# A minibinder against an HxlR-type helix-turn-helix protein

Our target is an HTH hxlR-type domain-containing protein from Sphingomonadaceae: MYINYIIRQSMLTLSDLQTMGANRWAMPLMAALDGAGEIRFAVAETRLAAPRNSLSRAFDHVVAAGWVMRNPGHGHPLRPEYLLTDAGRAIAAAAARTMAERSAQGLSPADLGRWTLPLVAGIAGEKRRFGDLLTRLAPVTPRALSLTIKQGMGASLIARDLRPASFPPLPLYGLTPRGRALAEALLA

And here is the 66-residue minibinder we start from: DEEQSLSDFADALFNELFDAGDDEAAERFFRLYYGDGDDDDSVPMSSPEMLRKLKRLLAEMRRAQQ

A model of the two together, with the target as the first chain:
Amino acid sequence: MYINYIIRQSMLTLSDLQTMGANRWAMPLMAALDGAGEIRFAVAETRLAAPRNSLSRAFDHVVAAGWVMRNPGHGHPLRPEYLLTDAGRAIAAAAARTMAERSAQGLSPADLGRWTLPLVAGIAGEKRRFGDLLTRLAPVTPRALSLTIKQGMGASLIARDLRPASFPPLPLYGLTPRGRALAEALLA
Amino acid sequence: DEEQSLSDFADALFNELFDAGDDEAAERFFRLYYGDGDDDDSVPMSSPEMLRKLKRLLAEMRRAQQ
Repeated sequence: MYINYIIRQSMLTLSDLQTMGANRWAMPLMAALDGAGEIRFAVAETRLAAPRNSLSRAFDHVVAAGWVMRNPGHGHPLRPEYLLTDAGRAIAAAAARTMAERSAQGLSPADLGRWTLPLVAGIAGEKRRFGDLLTRLAPVTPRALSLTIKQGMGASLIARDLRPASFPPLPLYGLTPRGRALAEALLA
Repeated sequence: DEEQSLSDFADALFNELFDAGDDEAAERFFRLYYGDGDDDDSVPMSSPEMLRKLKRLLAEMRRAQQ
């Protein structure tokens, strides 16, 4: 009844979804920052099991997005090196909720691509054309979007509906109940 | 309305390529209709010209299935 009817703006924008999808490690990293609001590189490396270079680029990415700031202080070895910004707190909470819902659905990280969760949120309760999704999730490429749709259909998150009232029939992409649960977790 | 007709045809063509699993044809479609993103020498095509090229791609794809 309510998510669209509250009509509360999600704290997330289309730009936030685009930023989440543009780096494979961005959402796991933000989820790891939820709660404490701080982290050291070595702790993130262990928690995410991410290659060091990939993690370094992920930190650069979320810092450039304004979600995380580097802690500029001088070197106590246990000092947190990265802190959530005010803007990053909402992103971290959304990432954490979404990762929890993914796990509750029994989906592993291997079942999903980096664009899957942004795509599910980008559909946002309306059936949408491929070209509309491509615009909403720029800079996703058409090939990456096509693959992400296939993965989402295979994971029972996305359904394709052919509208026979149009001529020619128009393929539209919508959410299944499982996909809606992920979208609501992210956009809450 | 020419842009809408092209858009509808492109969606239908994409859907056929999606179902066929023809990765080479799909890649040609992506380059033609959505572009590569890096080609600064691209000249914008009119909607009728693009539609003609997409129809040719569809015909070639269907002949290759023979």

Let's look at the site. The target's helices contribute Phe130, Gly131, Leu134, Pro142, Arg143, Ser146, Ile149, Lys150 and Met153. Its strands add Arg160, Leu170, Pro171 and Tyr173, and its loops add Arg129, Pro168 and Pro169. Whenever I give a residue number above 100, I mean the target; the others are the binder's.

All the structures and binding effects here are computed estimates that experiments would have to confirm. Each variant is made from the best design so far and compared with it.

## Helices 1 and 2

Incorporating A12L, F18M and D19Y into helix 1 is predicted to reduce affinity. Neither this variant nor the starting design can be placed reliably on the target, so there are no contacts to explain why. We keep the starting design.

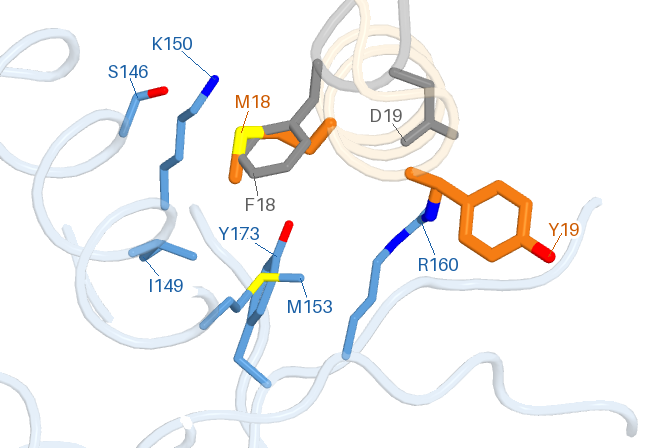
F18M and D19Y, with old side chains in gray and new ones in orange, beside target residues in blue, including Ile149, Lys150, Met153 and Arg160. Dashes in these pictures mark polar contacts in a single prediction; the text goes by what most predictions agree on, which may be fewer bonds.

The A26E variant shows greatly improved predicted binding. With alanine at this helix 2 position, the binder has no well-defined placement. With glutamate it does, and the new side chain forms salt bridges with Arg143 and Lys150 and a hydrogen bond to Ser146. A carboxylate between two positive charges plausibly anchors the helix. We carry A26E forward.

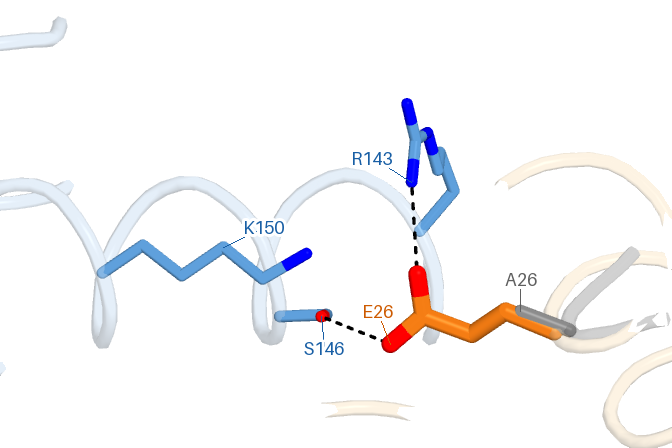
A26E with the target's Arg143, Ser146 and Lys150.

The thing to know about D8E with D11S is that the pair sharply weakens the modelled interaction. Both helix 1 aspartates form salt bridges with Arg129, while Asp8 rests against Leu170 and Asp11 against Pro171. Lengthen one acid and remove the other, and the placement becomes uncertain again. I can't separate their effects.

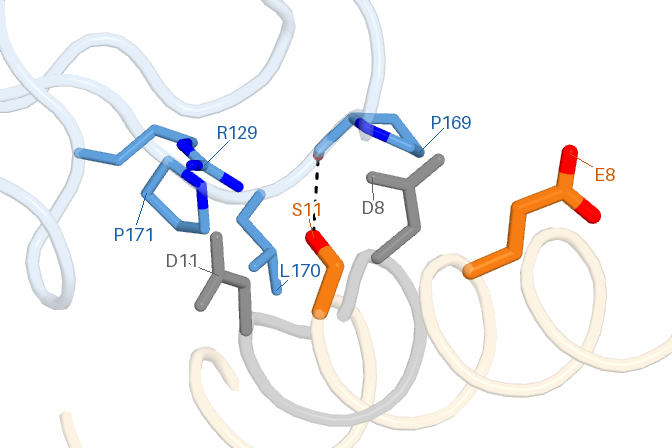
D11S and D8E near the target's Arg129, Leu170 and Pro171.

Carrying S7R and N15A in helix 1, the binder improves on the best design so far in predicted binding. The local contacts don't explain it. Position 7 trades a backbone hydrogen bond to Arg129 for a positive charge near that same arginine. Position 15 keeps its contact with Pro171 but loses a hydrogen bond to Arg160. Elsewhere, Asp8 leaves Leu170 and Asp23 gains a salt bridge with Lys150, which may compensate. Both mutations stay.

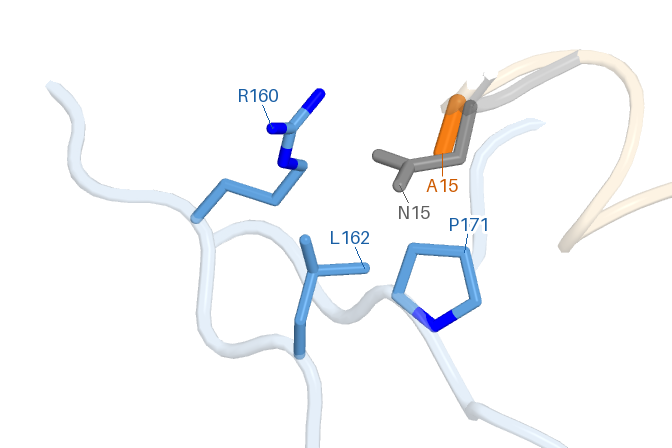
N15A with the target's Arg160, Leu162 and Pro171.

## The aromatic side chains and their neighbors

Introducing F14L and F18G into helix 1 is expected to leave affinity about the same. Leu14 keeps the phenylalanine's contact with Phe130 but not with Ser146. Phe18 lies against Ile149, Lys150 and Met153, whereas glycine only grazes Lys150. Asp23 also loses its bridge to Lys150, Phe30 its contact with Phe130, and Tyr34 its contact with Gly131. Why these losses cost so little is unclear. We adopt neither mutation.

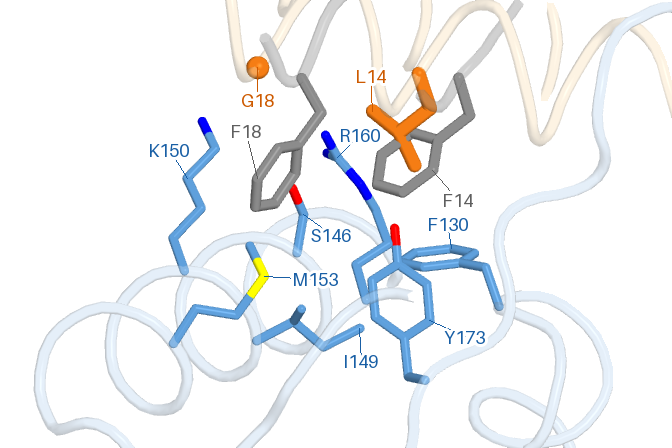
F18G and F14L with target residues including Phe130, Ser146, Ile149, Lys150 and Met153.

The variant with E27T, D39G and M61F shows better computed binding. On helix 2, Glu27's salt bridge with Arg143 becomes a hydrogen bond from threonine. Position 39, in a loop, and position 61, in helix 3, make no lasting contact with the target before or after. Perhaps a neutral partner suits an arginine already paired with Glu26, but any of the mutations could be responsible. All three go forward.

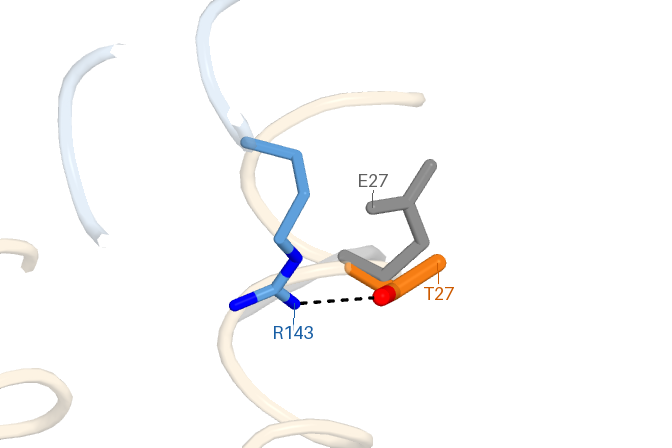
E27T beside the target's Arg143.

What F18M does on its own is weaken the predicted interaction. Methionine still meets Ile149 and Lys150, but it touches Ser146 in place of Met153, and Phe30 loses its own contact with Ser146. The flexible chain may fit less well than the ring. Still, glycine is tolerated here alongside F14L in an earlier design, so lost packing can't be the whole story. Phe18 stays.

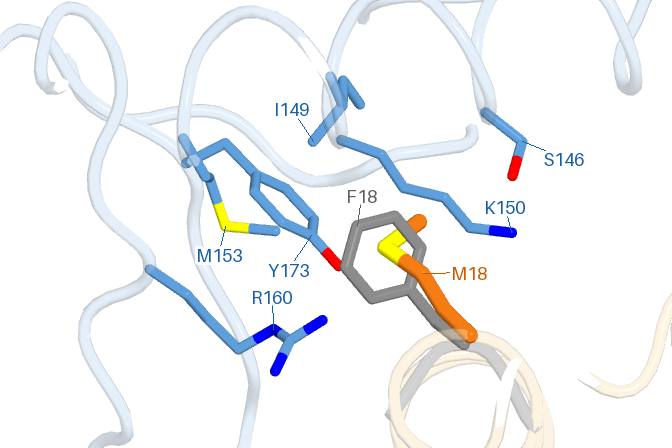
F18M among target residues including Ser146, Ile149, Lys150 and Met153.

With F30D in helix 2, the binder is severely impaired in modelled binding. Phe30 nestles against Phe130, Pro142, Arg143 and Ser146; with aspartate, no dependable complex emerges. An acid might seem a good match for Arg143, but this position probably needs a broad nonpolar surface. We keep the ring.

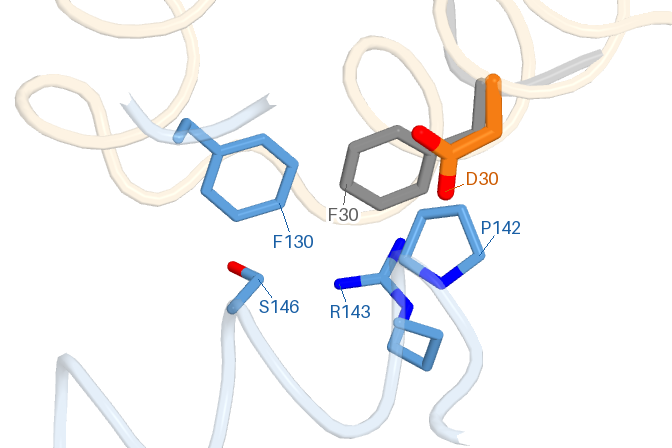
F30D laid onto the earlier design's pose, with the target's Phe130, Pro142, Arg143 and Ser146.

Incorporating Q4T, F14V and F30V is predicted to lower affinity. Position 4, in helix 1, loses its faint contact with Arg129, and the binder sits differently. Position 14 keeps Ser146 but exchanges Phe130 for Pro142, while position 30 moves over to Leu147 and Lys150. The valines may be too small to hold the original arrangement, and we leave this variant behind.

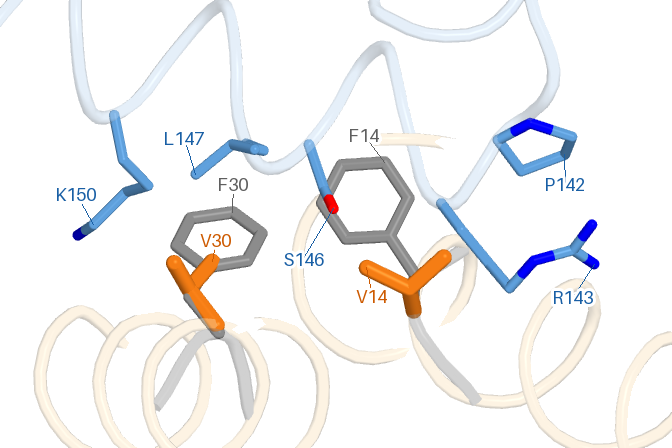
F30V and F14V, with the old binder laid onto the new pose, near the target's Pro142, Ser146, Leu147 and Lys150.

The variant combining R7K, F18N and D19A shows reduced binding in the prediction. Lys7 regains a backbone hydrogen bond to Arg129. Asn18 hydrogen-bonds to Ser146 and Arg160 and lies against Lys150 and Arg160, but gives up Ile149 and Met153. Asp19's salt bridge with Arg160 dwindles to a glancing contact from alanine. Phe14 picks up Ile149 and Ala15 picks up Arg160, yet the gains apparently don't cover the losses. None of this is kept.

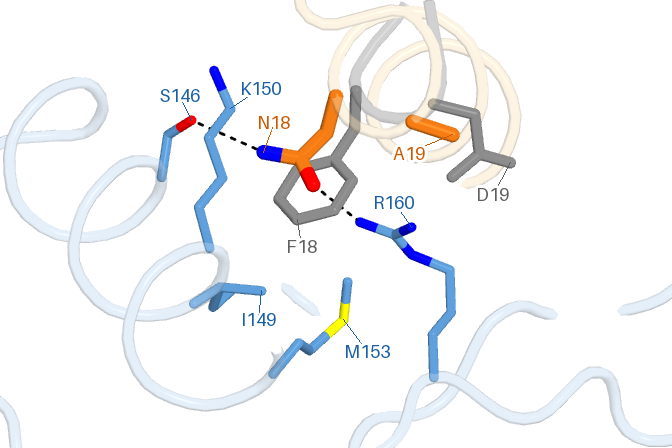
F18N and D19A with the target's Ser146, Ile149, Lys150, Met153 and Arg160.

## The acidic side chains and their neighbors

The point about D8E, F9M and D11P is that together they greatly weaken the computed interaction. Positions 8 and 11 lose their salt bridges with Arg129, and position 9 loses its light touch on Pro168. The binder shifts, with Pro11 against Arg163 and neither Glu8 nor Met9 steadily engaged. Proline may also distort helix 1, since it lacks the backbone hydrogen that a helix uses. We set these aside.

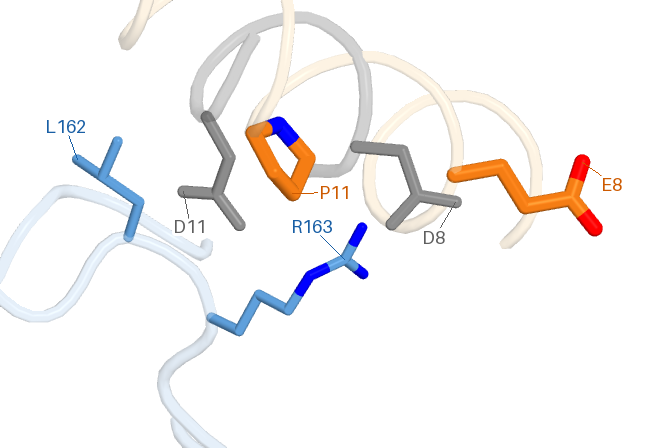
D11P and D8E, with the old binder laid onto the new pose, near the target's Leu162 and Arg163.

Carrying D19H alone, the binder falls far below the best design so far in predicted binding. The salt bridge with Arg160 goes, and the largely neutral histidine only brushes that arginine, although Ala15 gains a backbone hydrogen bond to it. That suggests the negative charge matters. The variant containing D19A suffers less, so histidine may bring a cost of its own. Asp19 stays.

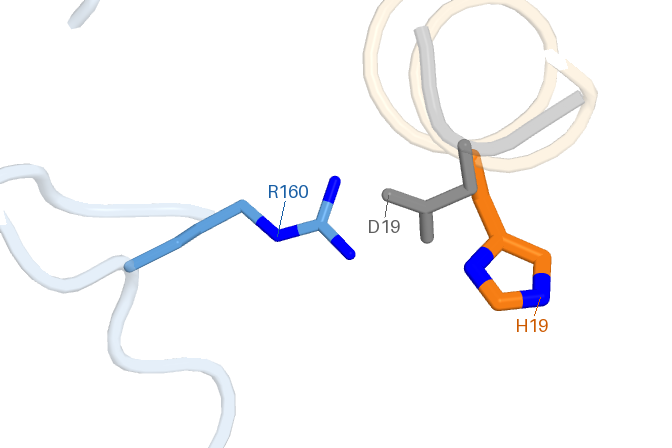
D19H beside the target's Arg160.

Introducing A12K, F18G and Y34V is expected to cut affinity sharply. Beforehand, Ala12 touches Pro168, Phe18 covers Ile149, Lys150 and Met153, and Tyr34 on helix 2 spreads across Phe130, Gly131, Leu134 and Pro142. Afterward, the binder has no clear position. Since F18G is tolerated in another combination, I suspect the lost tyrosine or the bulky, positive lysine, but neither is tested alone. We drop all three.

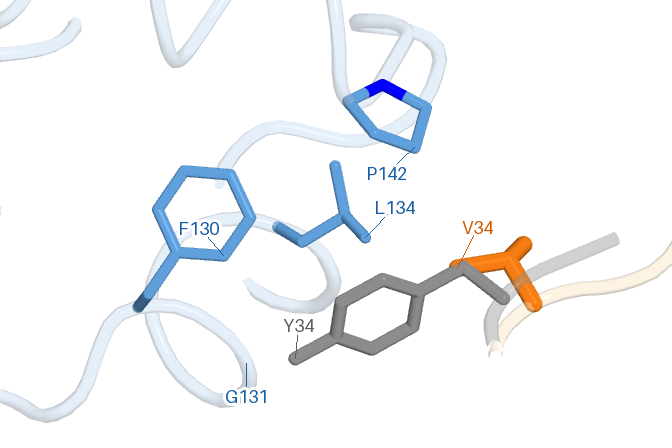
Y34V laid onto the earlier design's pose, with the target's Phe130, Gly131, Leu134 and Pro142.

The variant with F14K, D19N and D23S shows much poorer modelled binding. It replaces the ring that meets Phe130 and Ser146 with a positive charge. It also removes the acids that pair position 19 with Arg160 and position 23 with Arg143 and Lys150. No convincing complex remains, plausibly because every mutation makes the binder less negative against a positive site. We don't take it forward.

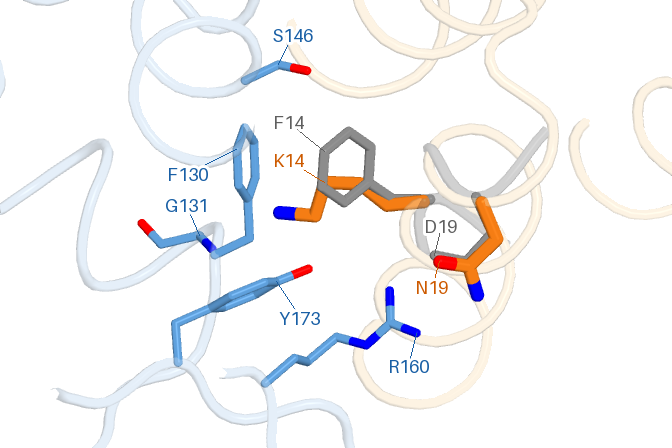
F14K and D19N laid onto the earlier design's pose, with target residues including Phe130, Ser146 and Arg160.

The thing to know about E26F is that it drastically weakens the predicted interaction. Phenylalanine cannot reproduce glutamate's salt bridges with Arg143 and Lys150 or its hydrogen bond to Ser146, and the placement becomes uncertain, just as with alanine. Small and large nonpolar residues both fare poorly, which points to the carboxylate itself. Glu26 stays.

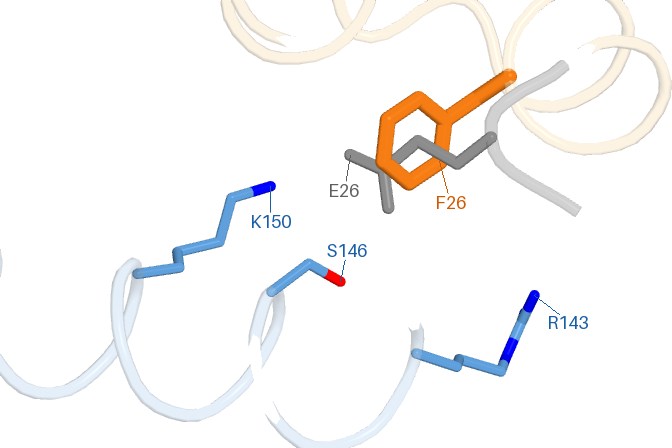
E26F with the target's Arg143, Ser146 and Lys150.

## Along helix 1 and into helix 2

With R7Y and F18M, the binder is strongly impaired in computed binding. Tyr7 removes the like charge near Arg129, makes a backbone hydrogen bond to it, rests on Arg129 and Gly131, and hydrogen-bonds to the side chain and backbone of Asp132. Meanwhile, position 18 loses Met153, and Arg143 loses its backbone hydrogen bond with Asp23 and its hydrogen bond with Thr27. F18M is unfavorable by itself, and the new contacts at position 7 may come at helix 2's expense. We keep neither.

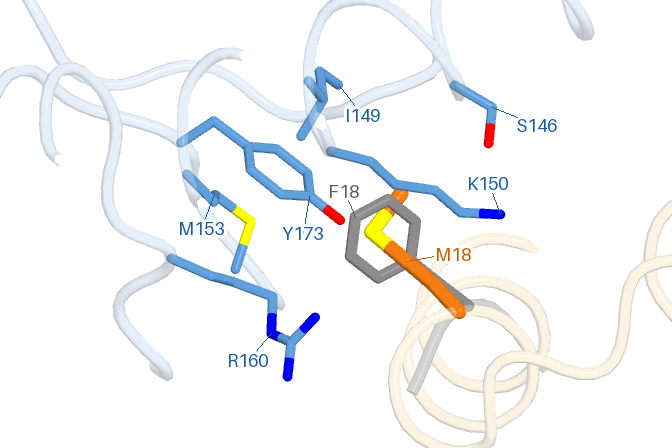
F18M near target residues including Ile149, Lys150 and Met153.

Incorporating Q4E, D11G and F14I is predicted to reduce affinity greatly. Gln4 only skims Arg129, but Asp11 forms a salt bridge with it and lies against Pro171, and Phe14 meets Phe130 and Ser146. The variant can't be positioned with confidence. Losing the acid and the ring could both contribute, as could glycine's tendency to loosen a helix. The best design so far stands.

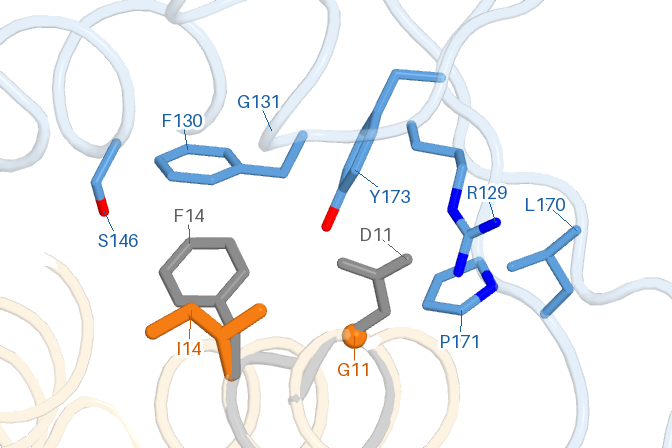
D11G and F14I laid onto the earlier design's pose, with target residues including Arg129, Phe130, Ser146 and Pro171.

The variant with F14G and D23A shows weaker predicted binding. Gly14 no longer reaches Phe130 or Ser146. Ala23 retains the backbone hydrogen bond to Arg143, but can't form the salt bridges with Arg143 and Lys150. Either loss could account for the decline, and neither mutation is kept.

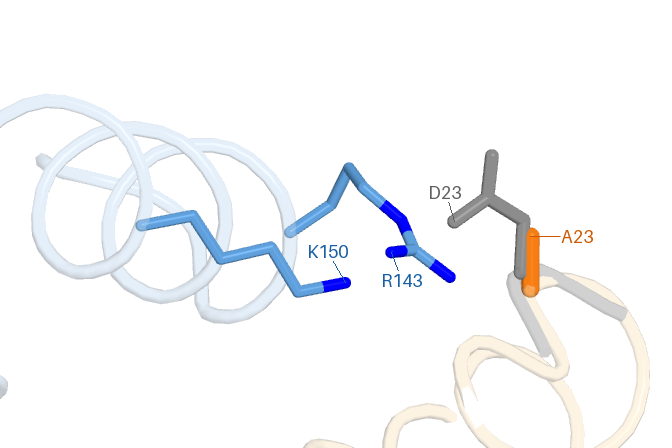
D23A with the target's Arg143 and Lys150.

## The whole interface

The best design overall carries S7R, N15A, A26E, E27T, D39G and M61F. It is predicted to bind far better than the start, with a confidently modelled interface.

Here is its sequence: DEEQSLRDFADALFAELFDAGDDEAETRFFRLYYGDGDGDDSVPMSSPEMLRKLKRLLAEFRRAQQ

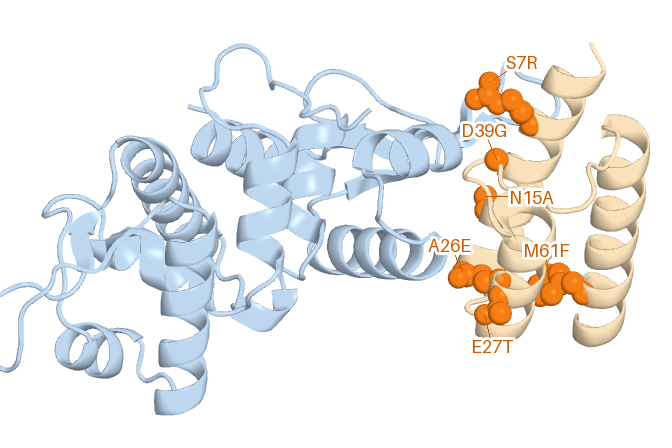
The final complex, with the target in pale blue, the binder in pale orange and the side chains that differ from the start as orange spheres.

So what does this target want? The predictions favor acids facing its positive side chains. The clearest cases are Glu26, against Arg143, Ser146 and Lys150, and Asp19, against Arg160. Asp8 and Asp11 pair with Arg129, and Asp23 with Arg143 and Lys150, though their support comes only from combined mutations.

They also favor aromatic rings on the target's helices, above all Phe30 against Phe130 and Pro142. Phe14 and Tyr34 share that surface but are never tested alone. Phe18 is preferred to methionine near Ile149 and Met153, although one variant does about as well without the rings at 14 and 18. Small residues fit around these: Ala12 and Ala15 against the target's prolines, and Thr27 beside Arg143.

The predictions argue against neutralizing those acids, putting a charge in place of the rings, or introducing proline or glycine at position 11. They favor preserving the salt bridges and aromatic packing together over trading them for extra hydrogen bonds.